Q: The target is a DUF1257 domain-containing protein from Bacillales, possibly one domain of it: MSHFAGYEMKVDNLEYLKKALTEMGYSYKENTTITDWAHQTRQVKLAVVDKNGKLMALGFNEKQTAKGVSYEAVADWFMVPGGQRQFSDTVAQLHDKYRVLDICEENRWNVNAEDIVVNDKGEIEIMATQWS

The starting design is a 75-residue minibinder: MKELEKLPISKEAIEKIKNYKKNPILIVIAGKFPDHKIIIVLAKGKEYKAFEIKGGNITKKKLKEIFEEIKKLLQ

The two are predicted to dock like this:
């Protein structure tokens, strides 16, 4: 019996997903197999690798929805630090951050690294100024 | 209270807005709260306009619409 459970993420961009994982201190492997606590396996588009280089029982698969491509997290959630909700919310928040940064750059709004902060509510605050 | 202080943004963000007197700024808030909302505040001098996107997953289309409106406001 597999301990893997799926969770449909509120993310739709693979590159923002990769950037979010990297900022969280993970790395990743594409198109590989992950293994749960009970040695059950699952194929994933993107597998999460921890800070020690160990492949986690956590990955993502593409899912077609009415609105297009979306990503489903597939994990043995007992093995994921912080649990499903905290991990998923953090990934989604950082994914949104990278989307905002890209649209700012496309519209010639500058964001310096020191102008991106996390406030005491855990929200990401970004200050942007016009290019010049 | 001015309308700015009632926005769901931090006190630090409010201070940044108040300190920028000549040039426009954007303050963007990406929430790690249950509803995953985005708040964008355009500030120019003593005036501001706020935009809110709810639902968590922010699309390029929605952001592009907001940035087109920002461009119009700044003409």

Where do they meet?

A: The binder's second helix lays L63, F67 and L74 against a mostly nonpolar target patch that includes V100, I103, C104 and W109, while binder K60 forms a salt bridge with target E106. Binder S10, K16 and Y20 meet a target strand carrying E125, M127 and T129. All structures and outcomes here are computed predictions, with no affinity measurements behind them.

Q: What does K16M+I38Q do to the binder?

A: Binder K16, in the first helix, rests on target M127, and I38, in the binder's second strand, grazes target D96. The variant is predicted to impair binding. Methionine keeps the M127 contact, while glutamine finds no steady partner. A polar side chain may suit that strand poorly, though the edits cannot be separated.

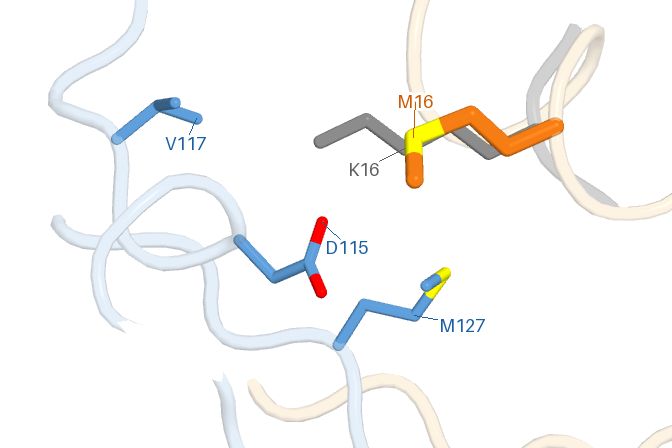
K16M is shown near target D115, V117 and M127, with the old side chain gray, the new one orange and target residues blue. Only one of the repeated predictions is pictured each time, with dashes for its possible hydrogen bonds; some don't hold up in repeat predictions, and the text doesn't count them.

Q: What about A13S+K16E+N57Y+K60I?

A: Binder A13, in the first helix, brushes target E125, and loop residue N57 lies against target K10; K16 and K60 meet target M127 and E106. The result is a predicted loss. Serine hydrogen-bonds to E125 and tyrosine reaches target K10 and K67, but glutamate sits near target D115, and isoleucine trades the salt bridge for contact with target I103. Poorer charge matching may outweigh the additions.

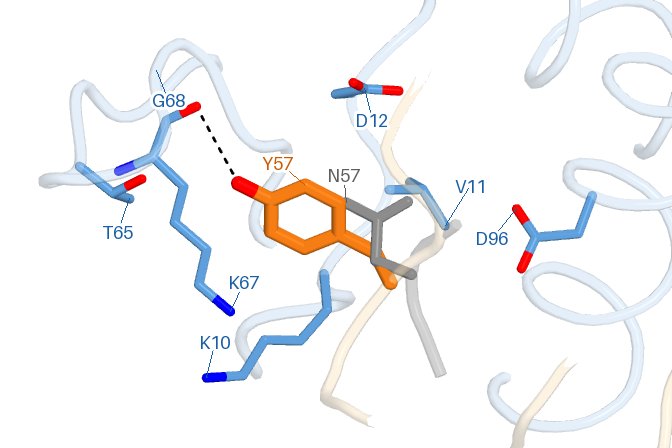
N57Y is shown with target K10, K67 and D96.

Q: And V28Y+A30N, in the binder's first strand?

A: V28 lightly touches target I124 and E125, as A30 does target Q93 and E123. Predicted affinity stays about level, so the start remains the current lead. Tyrosine hydrogen-bonds to E125 and asparagine meets E123, but binder S10 loses its own bond to E125, suggesting an even exchange.

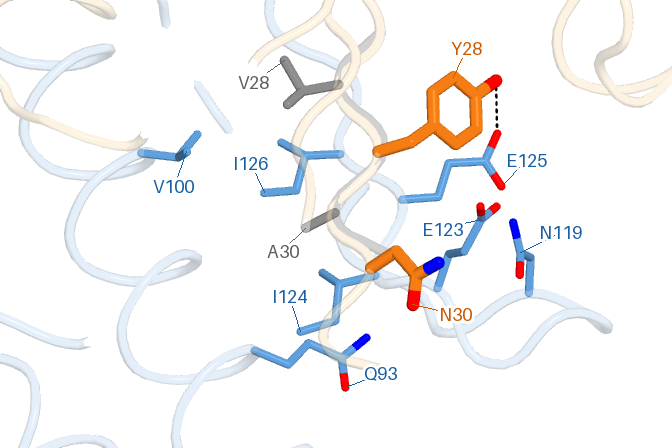
V28Y+A30N appears beside target Q93, E123, I124 and E125.

Q: How does I29Q+G31R+F33R+L74K fare?

A: Binder I29 skims target E123 and I124, G31 grazes target Q93, F33 has no steady partner, and L74 covers target W109. The set is predicted to destabilize the complex. The new side chains make faint contacts at most, and binder L63 and F67 lose some packing. Replacing leucine with charged lysine may loosen the helix's hold.

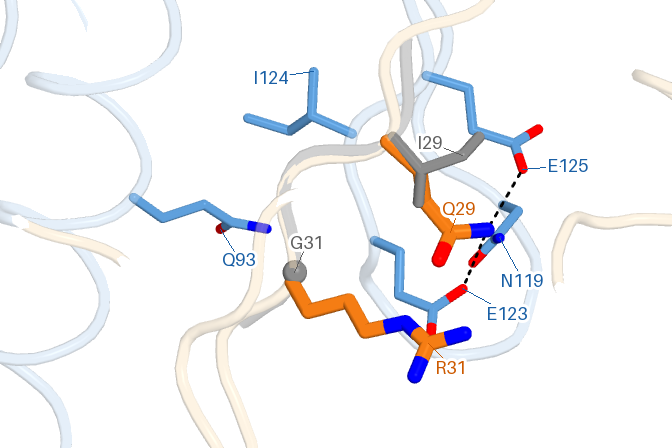
I29Q+G31R is drawn with target Q93, E123 and I124.

Q: What comes of A30F+K32R?

A: Binder A30 only just meets target Q93 and E123, and loop residue K32 brushes target D89. The pair is predicted to be harmless, without displacing the current lead. Phenylalanine settles among target D96, K97, V100, I124 and I126, its backbone bonding to that of I124, while arginine rests on Q93. The contacts do not explain why this brings no advantage.

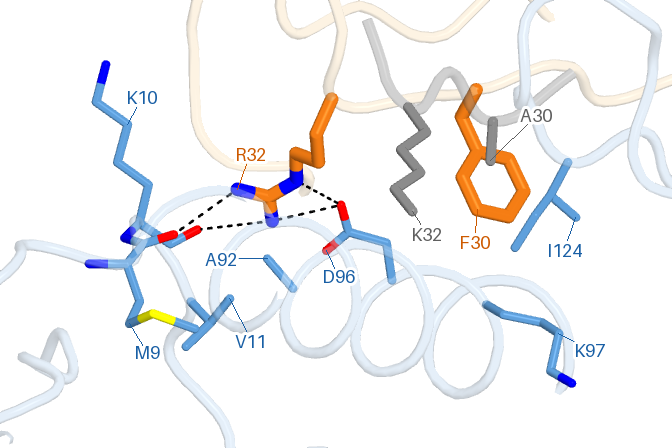
A30F+K32R is shown with target D96, K97 and I124.

Q: What happens with F33P+N57D+T59S+L63I?

A: In the binder's loops, F33 is unengaged, N57 meets target K10 and T59 grazes target R99. Binder L63 spans target R99, V100 and I103. Predicted affinity falls. Proline finds target D89 and A92, but aspartate and serine hold nothing steadily, and isoleucine keeps only I103. Leucine, branching farther from the backbone, may fit that patch better.

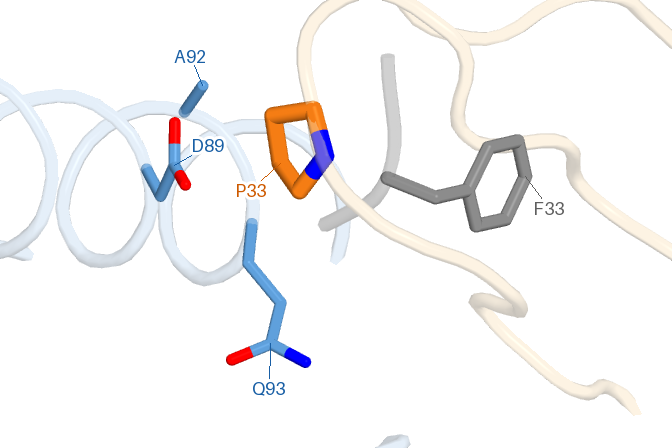
F33P is shown by target D89, A92 and Q93, with the old binder overlaid on the new pose.

Q: What of K32L+L74H?

A: Binder K32 just reaches target D89, while L74 sits on target W109. The pair is predicted to be harmful. Both replacements keep the same partners, so the contacts offer no clear explanation.

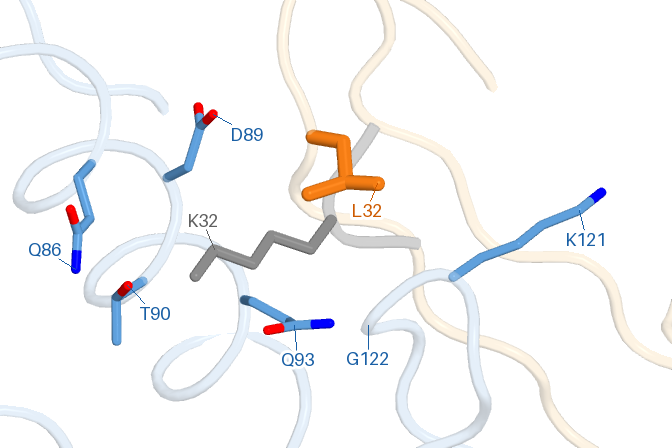
K32L appears with target D89, Q93 and G122.

Q: And A13F+L74R?

A: Binder A13 has a glancing contact with target E125, and L74 again starts on target W109. This brings a large predicted loss. Phenylalanine spreads over target V117, E125, I126 and M127, while arginine leaves W109 to hydrogen-bond with target Q130. Putting a charge in place of leucine could be costly, as could crowding from the new ring.

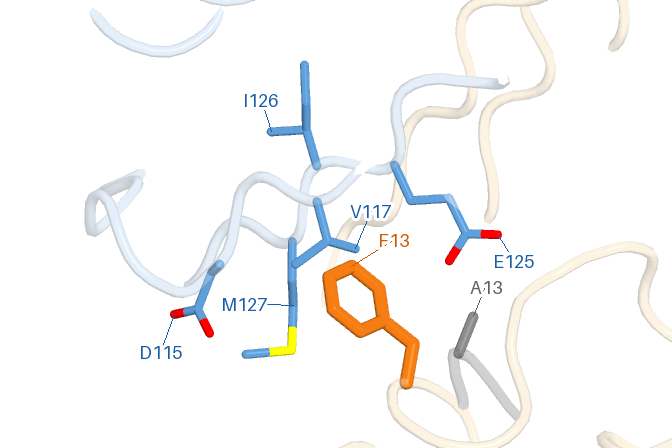
A13F is drawn with target V117, E125, I126 and M127.

Q: What does K16S+L26R+I27F+L74Q do?

A: Binder K16 and L74 rest on target M127 and W109. In the binder's first strand, L26 and I27 brush target I126, with L26 also near M127. Predicted affinity falls sharply. Serine and arginine meet M127, and phenylalanine reaches target V100, C104, W109 and I126, but glutamine leaves W109 and binder K60 loses its salt bridge. The ring may compete with the second helix for the same patch.

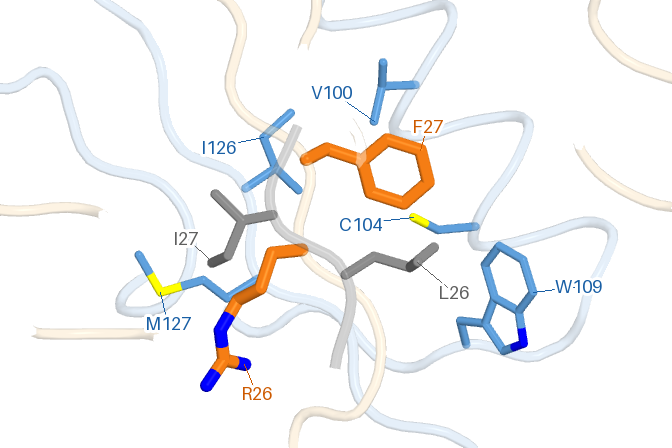
I27F+L26R appears with target V100, W109, I126 and M127, with the old binder overlaid on the new pose.

Q: How about G31F+L42Q+N57S+F67Y?

A: Binder G31 skims target Q93, second-strand L42 skims target W109, and N57 meets target K10. Binder F67 nestles among target I103, C104, N107 and W109. The variant is predicted to destabilize the complex greatly. The pose moves, with F31 against target D96, V100, I124 and I126, and glutamine and serine disengaged. Tyrosine retains only W109 and bonds to target Q130, so its hydroxyl may be unwelcome where phenylalanine sits.

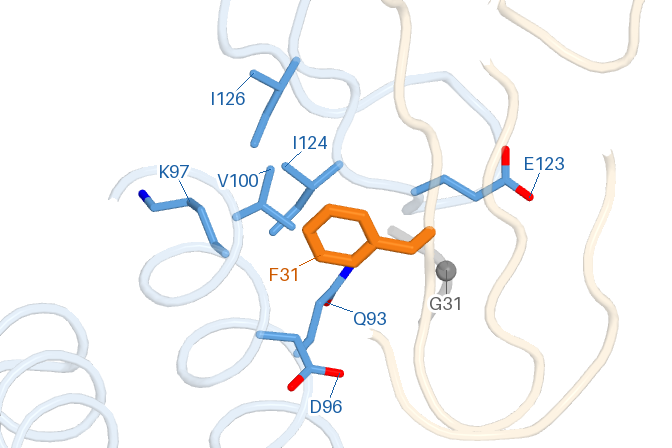
G31F is shown among target D96, V100, I124 and I126.

Q: And K16E+K64M?

A: Binder K16 lies on target M127, and K64, in the second helix, grazes target I103. Predicted affinity is essentially unchanged, and the start is still the current lead. Methionine leans on target I103 and N107, while glutamate keeps M127 but approaches target E125. Extra packing may offset the repulsion.

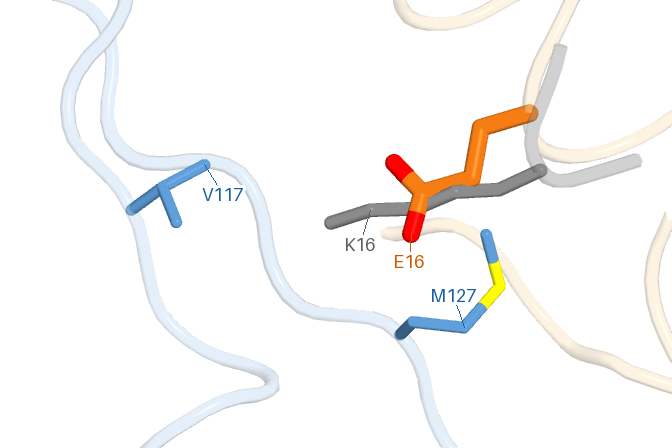
K16E is drawn beside target V117 and M127.

Q: What follows from V28D+L42I?

A: Both binder residues make light contacts, V28 with target I124 and E125, and L42 with target W109. The edits are predicted to impair binding. Isoleucine still just reaches W109, but aspartate lands near target E123 and E125. Repulsion is a likely cause, and aspartate is also a poor strand former.

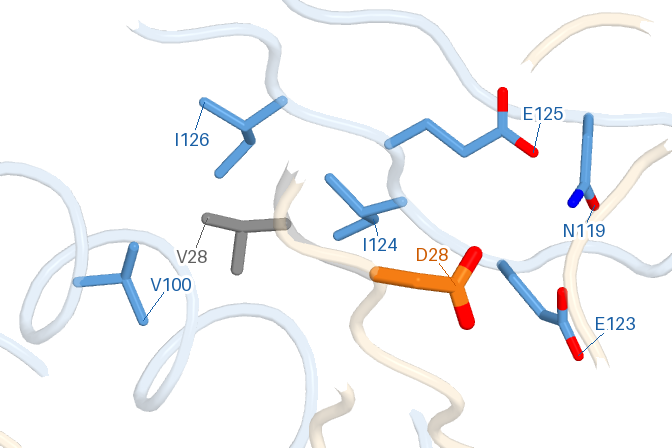
V28D appears near target E123, I124 and E125.

Q: How does A13M+K32I+I38L+F67Y turn out?

A: Binder A13, K32 and I38 brush target E125, D89 and D96 respectively, and F67 sits in its nonpolar patch. The predicted loss is large. Methionine covers target E125, I126 and M127, isoleucine meets target Q93, and leucine has no steady partner. Tyrosine again gives up target I103, C104 and N107. That repetition casts suspicion on the hydroxyl, although neither variant isolates it.

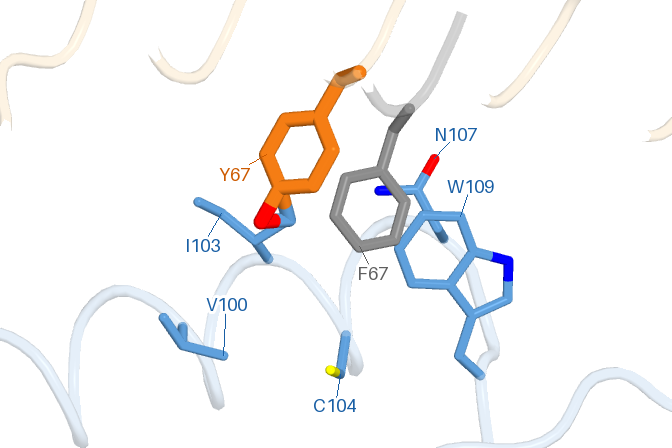
F67Y is shown with target I103, C104, N107 and W109.

Q: What about I29V+A30I?

A: Binder I29 lightly touches target E123 and I124, and A30 does the same with target Q93 and E123. The pair is predicted to improve binding and becomes the current lead. Valine lies against target E123 and E125. Isoleucine contacts target D96, K97 and V100, while its backbone bonds to Q93 and to the backbone of I124. Both side chains branch close to the backbone, which favors strands and may help the binder pair with the target's strand. A30F makes the same I124 bond without a predicted gain, so that bond alone seems insufficient.

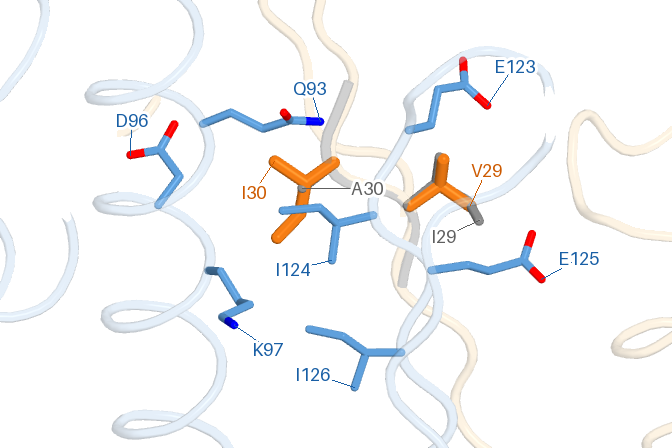
A30I+I29V is drawn with target Q93, D96, K97, E123 and I124.

Q: From there, what does V28I+I30V+L42W+K71R do?

A: In the current lead, binder V28 touches target V100 and pairs with the backbone of target I126. I30 has the contacts just described, L42 rests on target W109, and second-helix K71 is unengaged. Predicted affinity rises, making this the current lead. Isoleucine and valine preserve the backbone bonds, though V30 gives up target K97 and V100. Tryptophan lies against W109, arginine stays free, and binder L26 gains target A128. A broader surface against W109 or a better distribution of bulk along the strand could be responsible.

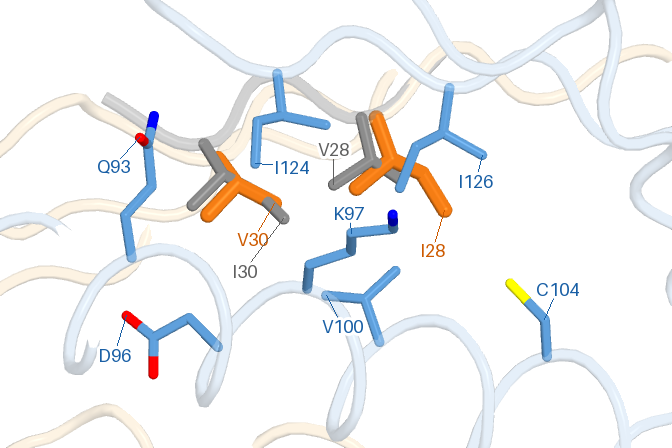
I30V+V28I appears with target D96, V100, I124 and I126.

Q: And H36R+G56D, in the binder's loops?

A: H36 leans on target K10 and hydrogen-bonds to target D96, while G56 grazes target K67. The pair is predicted to be harmful. Arginine forms a salt bridge with D96, as aspartate does with K10 and K67. However, binder I25, L26 and G31 lose contacts with target M127, A128 and Q93. The new charge pairs may not repay a disturbed strand.

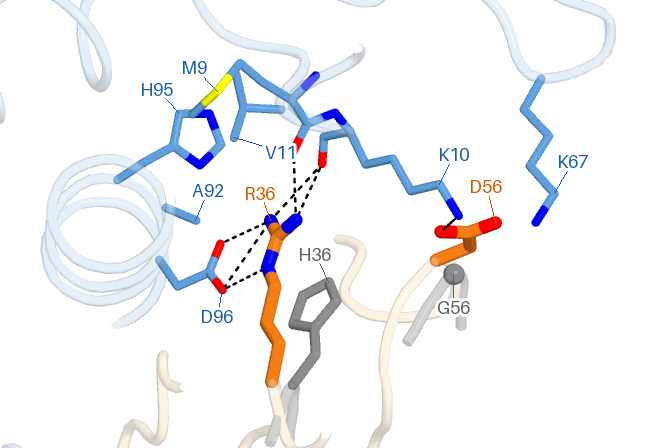
H36R+G56D is shown with target K10, K67 and D96.

Q: What happens with I28V+F33P?

A: Binder I28 meets target V100 and pairs with target I126, and F33 now spans target K10, D89, A92 and Q93. The outcome is a predicted loss. Valine keeps the same partners, but proline retains only D89 and Q93, and binder G31 and H36 lose their hydrogen bonds to target Q93 and D96. The smaller, more rigid proline may reshape the loop, though the valine could also contribute.

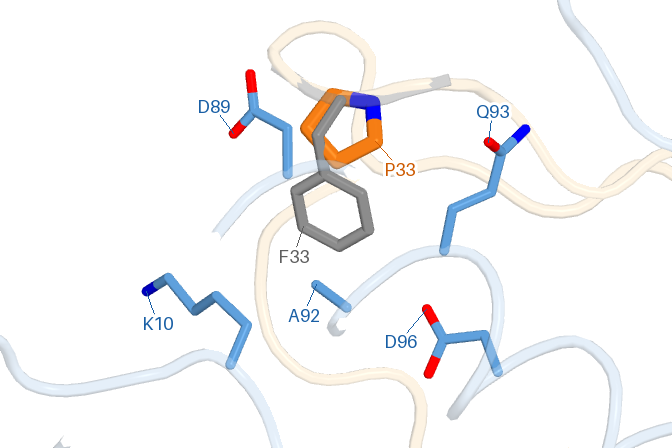
F33P is drawn beside target K10, D89, A92 and Q93.

Q: Which design is best overall?

A: It is the current lead, carrying V28I+I29V+A30V+L42W+K71R relative to the start. It shows a large predicted gain over that design, and its interface is modelled with confidence. Its sequence is: MKELEKLPISKEAIEKIKNYKKNPILIIVVGKFPDHKIIIVWAKGKEYKAFEIKGGNITKKKLKEIFEEIRKLLQ

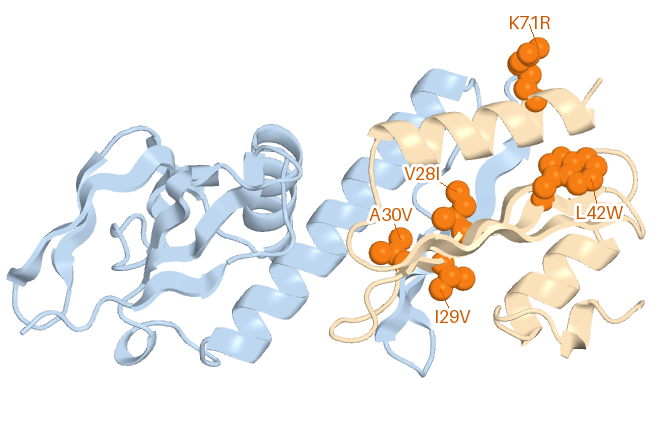
The whole final complex is shown with the target pale blue, the binder pale orange and side chains that differ from the start as orange spheres.

Q: What does this target want from a binder?

A: The predictions favor a binder strand whose positions 26, 28 and 30 pair with the backbone of target A128, I126 and I124, with leucine at 26 and valine or isoleucine at 28 through 30. Beside it, they favor nonpolar cover for target I103, C104 and W109, supplied together by binder W42, L63, F67 and I70. Around that core, binder F33 offers a broad ring, S10 and H36 hydrogen-bond to target E125 and D96, and K60 pairs with target E106.

The predictions argue against tyrosine at binder position 67, polar or charged replacements for L74, proline at 33, and an acidic residue at 28 near target E123 and E125, though each of these comes bundled with other edits. Added rings and salt bridges are not expected to help when they cost the strand or helix its existing contacts.